Designing a nanobody against a molybdopterin synthase sulfur carrier subunit

The target is the sulfur carrier subunit of molybdopterin synthase from Corynebacterium, a small protein of the kind that delivers sulfur during molybdenum cofactor synthesis.

Target sequence: MRPITVRFFAAAADAAGTSETTLEIPENAQLAEALDLLEQRFPSLASIHPHCTVFINDAHTENQDLSDARTMDILPPFAGG

The binder is a nanobody, a single antibody domain of 118 residues with three variable loops, CDR1 to CDR3, on a supporting framework.

Starting design: QVQLVESGGGLVQPGGSLRLSCAASGFTFSSYSMNWYRQVPGQGLEWVTSITKDDSITYADSVKGRFTVSRDNPKSTVSLQMNSLKPEDTGVYYCMAKNRDPDGEYHWGQGTQVTVSS

Predicted starting complex, target first:
């Protein structure tokens, strides 16, 4: 288990009750595992997370392997500008 | 006042190329991760590529090897070179800027239309 910083933007922060937390994940965690752990800790995210964009180390990625992840950002869906 | 303005879209034949540009103002550009997304007709928003403030780059699998993102911090611009374009690349391309700071903001441009059709 190792810590990563999770940051919640906009409505995700409202749902989590904080803008930032530390999450303990397995050393070789996959993205789905980390999201499951996050939802267990913040159950209110379950209603919004399917629609959120997730950034790893400040970038969007399709890579499921979090071995080099230091940060995870949860952004609400695009509403248009 | 924050602005992101995309340009360079247009109509192009399959196999063609376009270069998109996103001009940013009103924030410290070098502190933001820059992102390209596209709205495909009849589908939701699709991520295309990201380039971090530290120049780490990721691409969606559907565009790897065909698209190249770059940033020019002195000019506050991010560019997307799109080669070997396919009809499925058709959509409105949006630039998005995201701060590392959780109290920071994230911003969307107004989009530029890319149409790939014979």
């Amino acid at each position: 288990m190792r810590p990563i910083t999770v940051r919640f933007f906009a409505a995700a922060a409202d749902a989590a009750g904080t803008s930032e937390t530390t999450l303990e994940i397995p050393e070789n965690a996959q993205l789905a595992e980390a999201l499951d752990l996050l939802e267990q800790r913040f159950p209110s995210l379950a209603s919004i997370h399917p629609h959120c964009t997730v950034f790893i180390n400040d970038a969007h990625t399709e890579n499921q392997d979090l071995s080099d992840a230091r940060t995870m950002d949860i952004l609400p869906p695009f509403a248009g500008g | 006042q924050v602005q992101l303005v995309e340009s360079g879209g247009g109509l192009v034949q399959p196999g063609g190329s376009l270069r998109l540009s996103c001009a940013a103002s009103g924030f410290t550009f070098s502190s933001y991760s820059m992102n390209w997304y596209r709205q495909v007709p009849g589908q939701g928003l699709e991520w295309v590529t990201s380039i971090t403030k530290d120049d780490s780059i990721t691409y969606a699998d559907s565009v790897k090897g065909r698209f190249t993102v770059s940033r020019d911090n002195p000019k506050s611009t991010v560019s997307l070179q799109m080669n070997s374009l396919k009809p499925e690349d058709t959509g409105v391309y949006y630039c998005m800027a995201k701060n590392r700071d959780p109290d920071g903001e994230y911003h969307w441009g107004q989009g530029t239309q890319v149409t790939v059709s014979s």

Residues are numbered sequentially along each chain, without an antibody numbering scheme. The site on the target includes strand residues R7, F9, F55, D73 and L75, the loop from N57 to E62, the loop residue R70, and P76 and F78 near the C-terminus. It offers a mixture of hydrophobic side chains, charges and backbone groups. All structures and outcomes here come from computation, and none has been measured in the lab. Each design is made from the best design so far and compared with it.

We begin with N35W in the binder's CDR1, and predicted affinity decreases sharply. The original asparagine packs against the target's F55. With tryptophan there is no reliable model of the complex, so we cannot inspect new contacts. An aromatic ring might seem a natural partner for phenylalanine, but the space may suit only something of asparagine's size and character. The starting design stays in place.

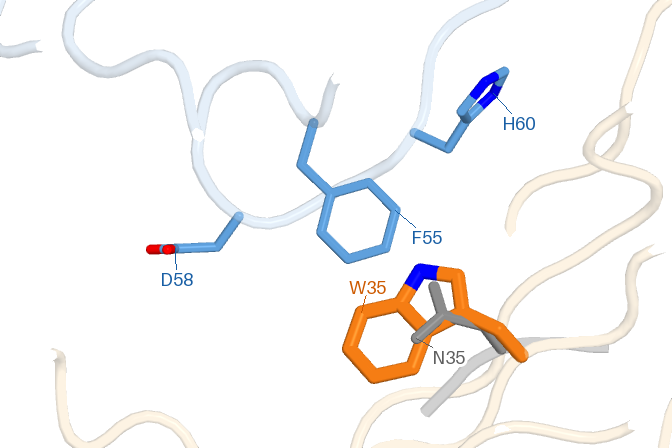
N35W with target residues F55, D58 and H60, showing the old side chain in gray, the new one in orange and the target's residues in blue. The close-ups each come from a single predicted structure, whose polar contacts are dashed; only those that persist from model to model count as bonds in the text.

The mutation P102E, in CDR3, is computed to be unfavorable. The proline rests against the target's R7 and E20, while the glutamate version has no dependable bound position. Glutamate could in principle pair with R7, but it could also be repelled by E20, and it removes a ring that restrains the loop's backbone. Either cost could account for the result, and proline is kept.

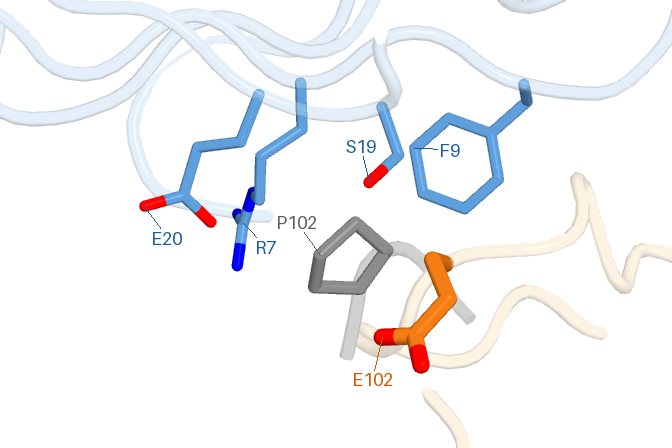
P102E with target residues R7, F9, S19 and E20.

With R100M, also in CDR3, predicted binding is weaker. The arginine packs on the target's D58 and forms a salt bridge with it, while its backbone hydrogen bonds to the target's R7. Methionine would relieve the closeness of two positive charges, R100 and R7, but cannot make the salt bridge. The complex is no longer modelled with confidence, which suggests that the attraction is worth more than the repulsion costs.

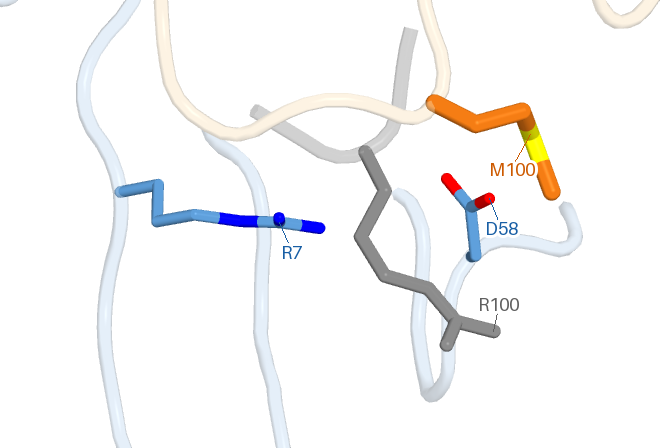
R100M with target residues R7 and D58.

Back in CDR1, N35D is expected to hurt a great deal. Aspartate is almost the same size as asparagine, yet no trustworthy binding arrangement emerges. A negative charge against the ring of the target's F55 would probably lose its surrounding water without gaining a partner. Taken with the tryptophan result, this suggests that the position needs to be both compact and neutral.

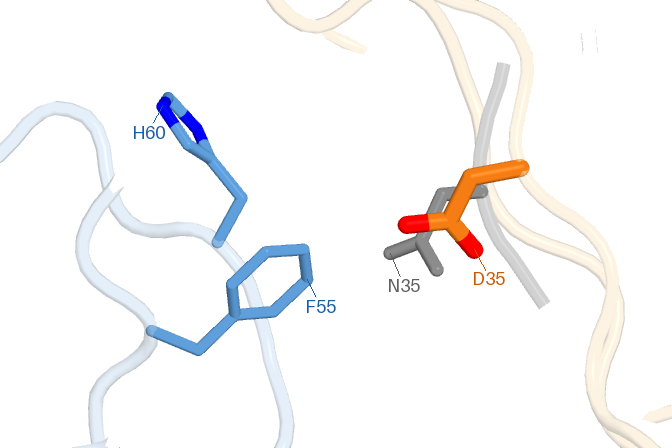
N35D with target residues F55 and H60.

Next comes G104Q in CDR3, and predicted affinity increases. Both glycine and glutamine only graze the target's F9, so the visible changes lie elsewhere. The binder's Y37 now packs on the target's H60 and F78, and its M96 also reaches F78. Meanwhile, binder S33 stops packing on target D58, binder K98 loses its salt bridge to that same aspartate, and binder Y106 leaves target P76. Replacing a flexible glycine may settle the loop and shift how the nanobody sits, though that is an inference. G104Q is carried forward in the best design so far.

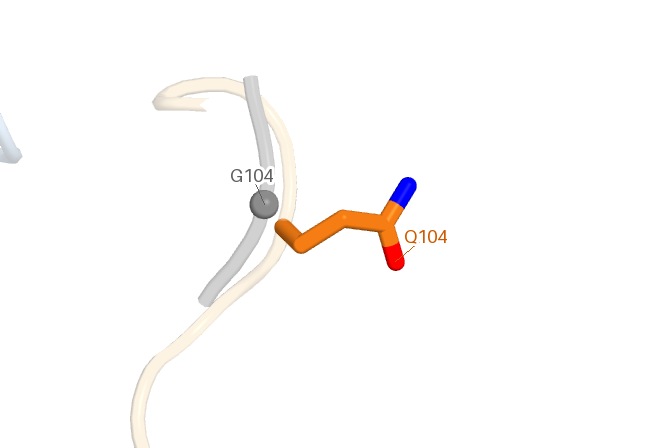
G104Q, with no target residue near enough to be drawn.

The CDR3 mutation Y106F makes predicted binding weaker. Tyrosine lies against the target's F9, L75 and F78, and phenylalanine keeps all of these while adding P76. The contacts therefore do not explain the loss. The only chemical difference is the hydroxyl group, which might matter for solvation or loop shape. Notice that a longer list of neighbors need not mean a better design. Tyrosine stays.

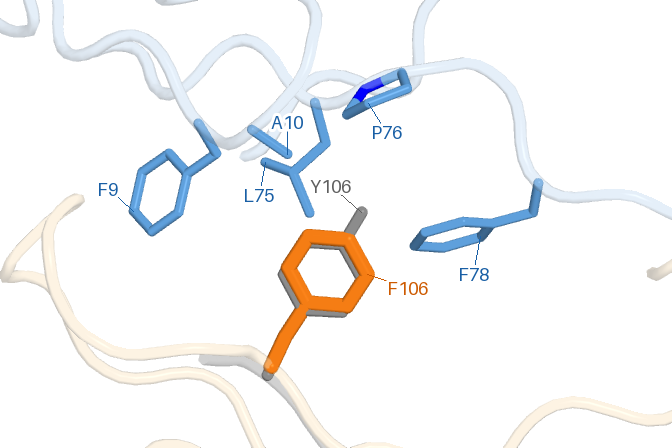
Y106F with target residues F9, A10, L75, P76 and F78.

In CDR2, T58D is computed to be strongly unfavorable. The binder's threonine only brushes the target's A59 and H60 in the best design so far, although it hydrogen bonds to the backbone of H60 in the starting model. With aspartate, the prediction cannot place the nanobody reliably. Threonine's small, branched, neutral side chain may suit this close approach to the target's backbone in a way that a carboxylate does not.

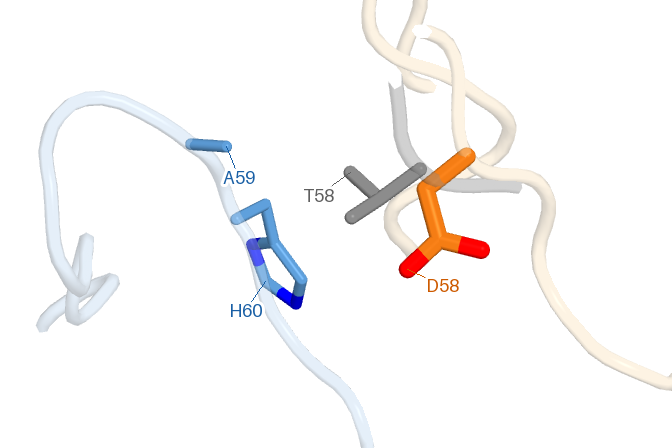
The binder mutation T58D with target residues A59 and H60.

For S50W, another CDR2 mutation, predicted affinity decreases greatly. The serine packs on the target's A59 and hydrogen bonds to the backbone of H60, and the tryptophan design yields no convincing complex. A residue this close to the other chain's backbone probably has little spare room, so a large side chain could hold the two surfaces apart. Serine is retained.

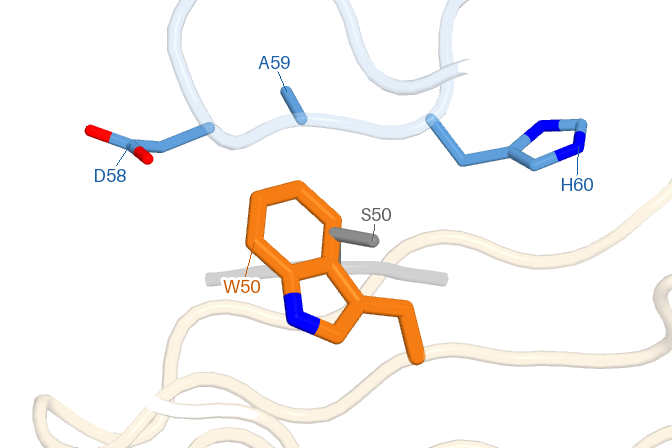
S50W with target residues D58, A59 and H60.

In CDR3, K98M is expected to hurt substantially. Lysine does two jobs here: its hydrocarbon stem lies among the target's F9, F55 and L75, and its charged tip forms a salt bridge with the target's D73, against which it also packs. Methionine could imitate the stem but not the tip, and its bound arrangement is too uncertain to read. The likely lesson is that an acid beside a hydrophobic patch still needs its counter-charge.

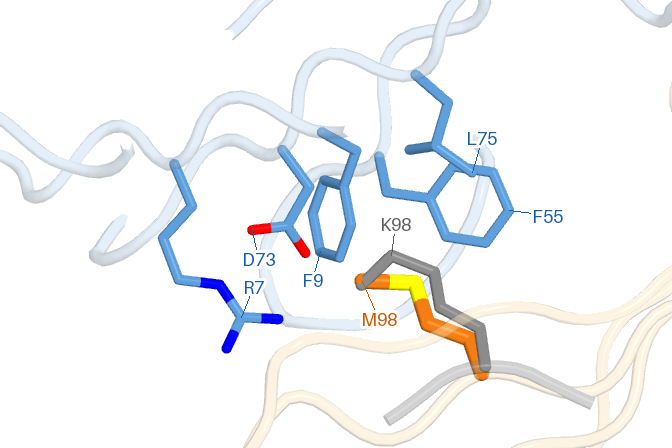
K98M with target residues R7, F9, F55, D73 and L75.

With T52P in CDR2, predicted binding is stronger. Proline packs on the target's D58 and A59, just as threonine does, so the contacts alone give no reason for the gain. Its ring may fit this surface more snugly, or hold the start of the loop in a useful shape. The mutation joins G104Q in the best design so far.

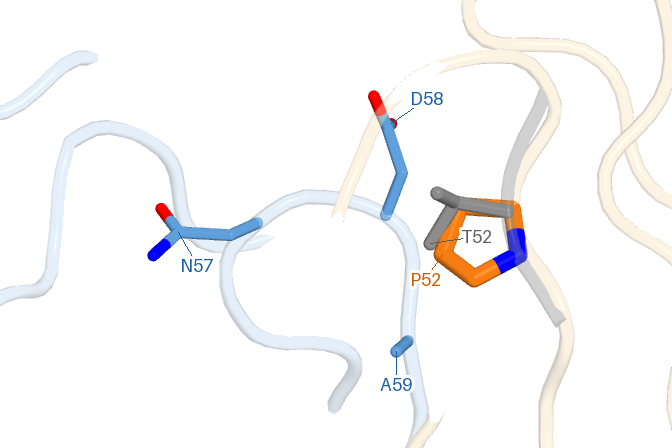
T52P with target residues N57, D58 and A59.

The CDR3 mutation N99R is computed to be unfavorable. Neither asparagine nor arginine makes more than glancing contact with the target's F9, but the interface shifts around them. The binder's Q104 gains packing on target R7 and F9 and a hydrogen bond to the backbone of S19. In exchange, binder S33 and T58 lose their hydrogen bonds to the backbone of target D58 and H60, respectively, and binder P52 comes away from target A59. The new CDR3 contacts apparently fail to repay the looser hold on the target's loop, and asparagine remains.

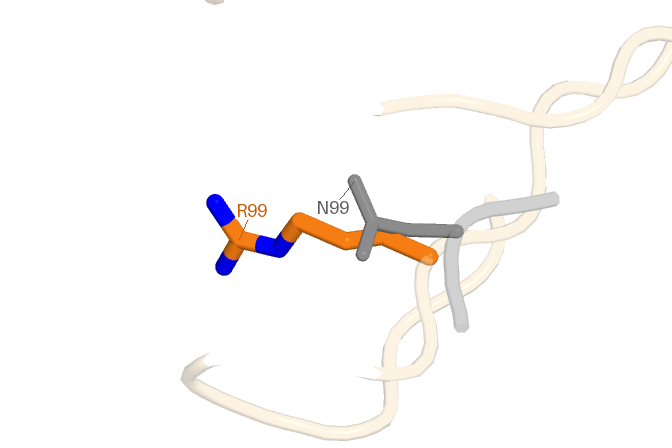
N99R, with no target residue within drawing range.

Returning to CDR2 with T58L, we find that predicted affinity decreases steeply. In the best design so far, the threonine packs on the target's A59 and hydrogen bonds to the backbone of H60. Leucine keeps the packing but cannot offer that side-chain bond. Elsewhere, binder P52 loses target A59 and binder Y106 loses target F78. Since both aspartate and leucine fare badly, a small residue with a hydroxyl seems to be what suits this position.

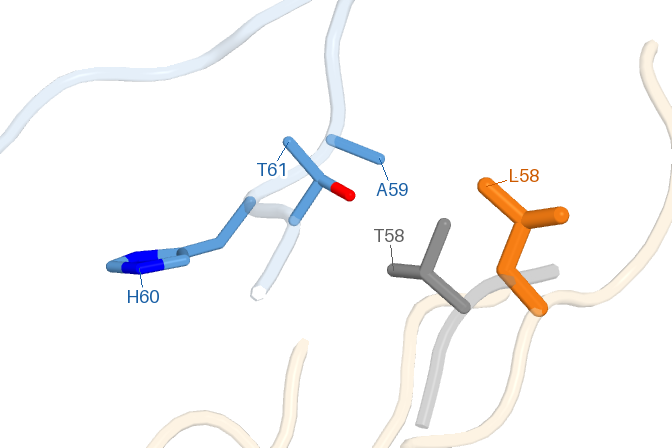
T58L with target residues A59, H60 and T61.

The CDR2 mutation S50E makes predicted binding much weaker. In place of serine's close fit against the target's A59 and the backbone of H60, we get no well-defined complex. Glutamate is longer and brings a negative charge into the neighborhood of the target's D58. What it shares with tryptophan is greater size and the lack of serine's hydroxyl, which again points to a tight polar spot.

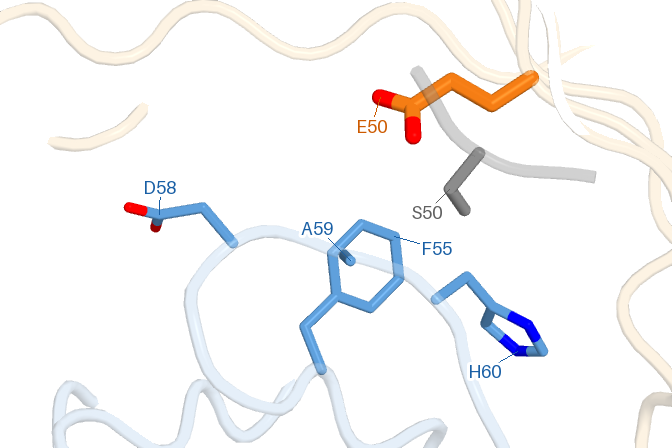
S50E with target residues F55, D58, A59 and H60.

In CDR3, N99W is expected to hurt. Tryptophan, like asparagine, hardly meets the target's F9, so its large ring adds no real packing. The binder's S33 regains packing on target D58, while the binder's R100 loses it. These changes do not clearly explain the outcome. As with arginine, a larger residue at this position may disturb its neighbors without reaching anything useful itself.

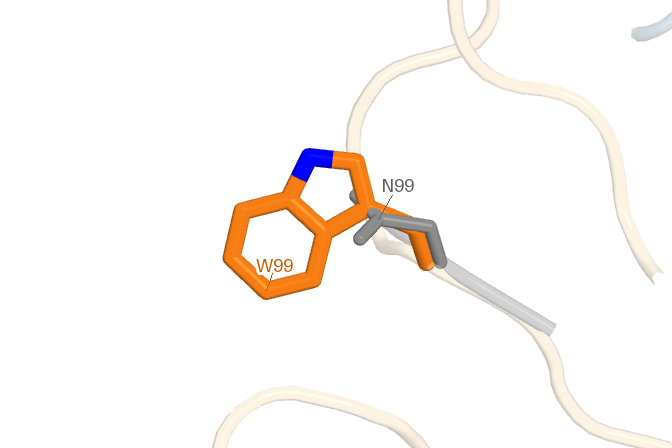
N99W, for which no target residue lies close enough to show.

Now two CDR2 mutations arrive together, D55E and S56D, and the pair is computed to be favorable. The binder's D55 already forms a salt bridge with the target's R70. The longer glutamate preserves it and adds packing on the target's N57, though it also comes near the like charge of target D58. At binder position 56, serine and aspartate both just skim the target's A59. The extra reach of glutamate is a plausible explanation, but neither mutation is tested alone, so the credit belongs to the pair. Both are carried forward.

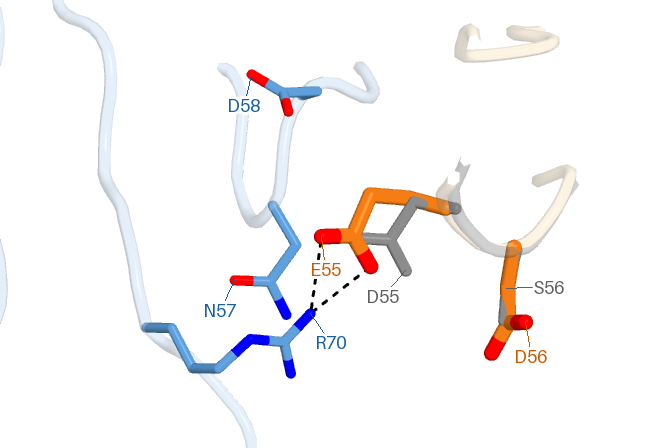
The binder mutations D55E and S56D with target residues N57, D58 and R70.

With P52S in CDR2, predicted affinity decreases by a wide margin. Proline packs on the target's D58 and A59, whereas serine makes no lasting contact with the target. The binder's E55 also leaves target N57, and both binder D54 and E55 move away from target D58. Easing those like-charge encounters evidently does not compensate, and the loop seems to withdraw. Threonine and proline both pack here while the smaller serine does not, suggesting that the position needs some nonpolar bulk, perhaps helped by rigidity.

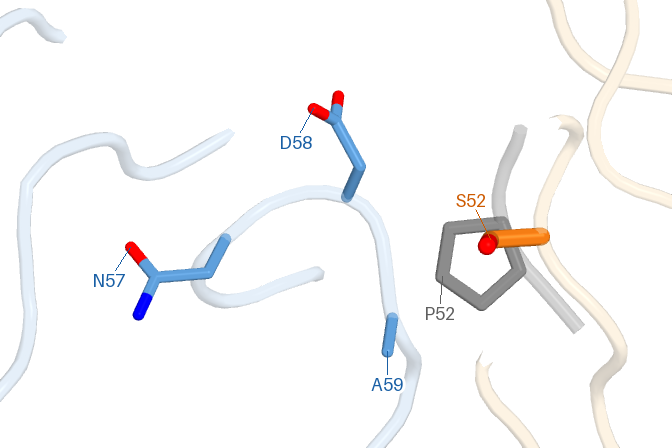
P52S with target residues N57, D58 and A59.

The best design overall therefore carries T52P, D55E, S56D and G104Q. Its predicted binding is much stronger than that of the starting design, and its interface is modelled with confidence.

Final design: QVQLVESGGGLVQPGGSLRLSCAASGFTFSSYSMNWYRQVPGQGLEWVTSIPKDEDITYADSVKGRFTVSRDNPKSTVSLQMNSLKPEDTGVYYCMAKNRDPDQEYHWGQGTQVTVSS

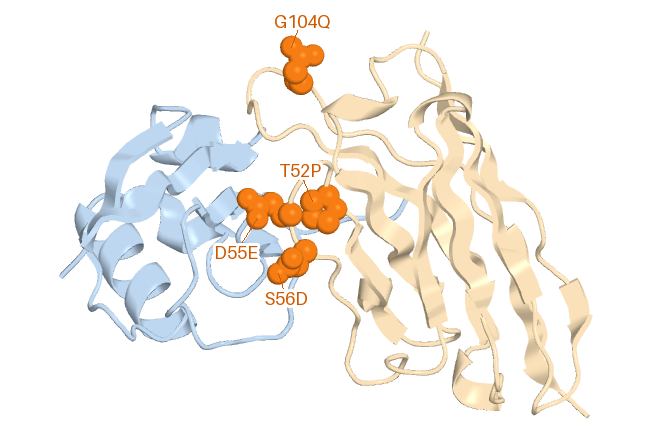
The whole final complex, with the target in pale blue, the binder in pale orange and the side chains that differ from the start as orange spheres.

What does this target want from a binder? Along the target's D58 to H60 stretch, the predictions favor small hydroxyl residues at binder positions 50 and 58 to bond with the backbone, and proline at 52 to pack beside them. They favor opposite charges for the target's charged groups: binder K98 for D73, R100 for D58, and E55, introduced together with D56, for R70. The target's hydrophobic F9, F55, L75 and F78 are covered by the binder's compact, neutral N35, the stem of K98, and Y106. Binder Y37, L45, M96 and W108 also meet target F78, and W47 lies along target H60 to E62, though none of these is tested by mutation.

Within CDR3, the predictions also favor proline at 102, glutamine over glycine at 104, and tyrosine over phenylalanine at 106. They argue against bulky or acidic residues at binder positions 35, 50 and 58, serine at 52, large residues at 99, and giving up the positive charge at 98 or 100.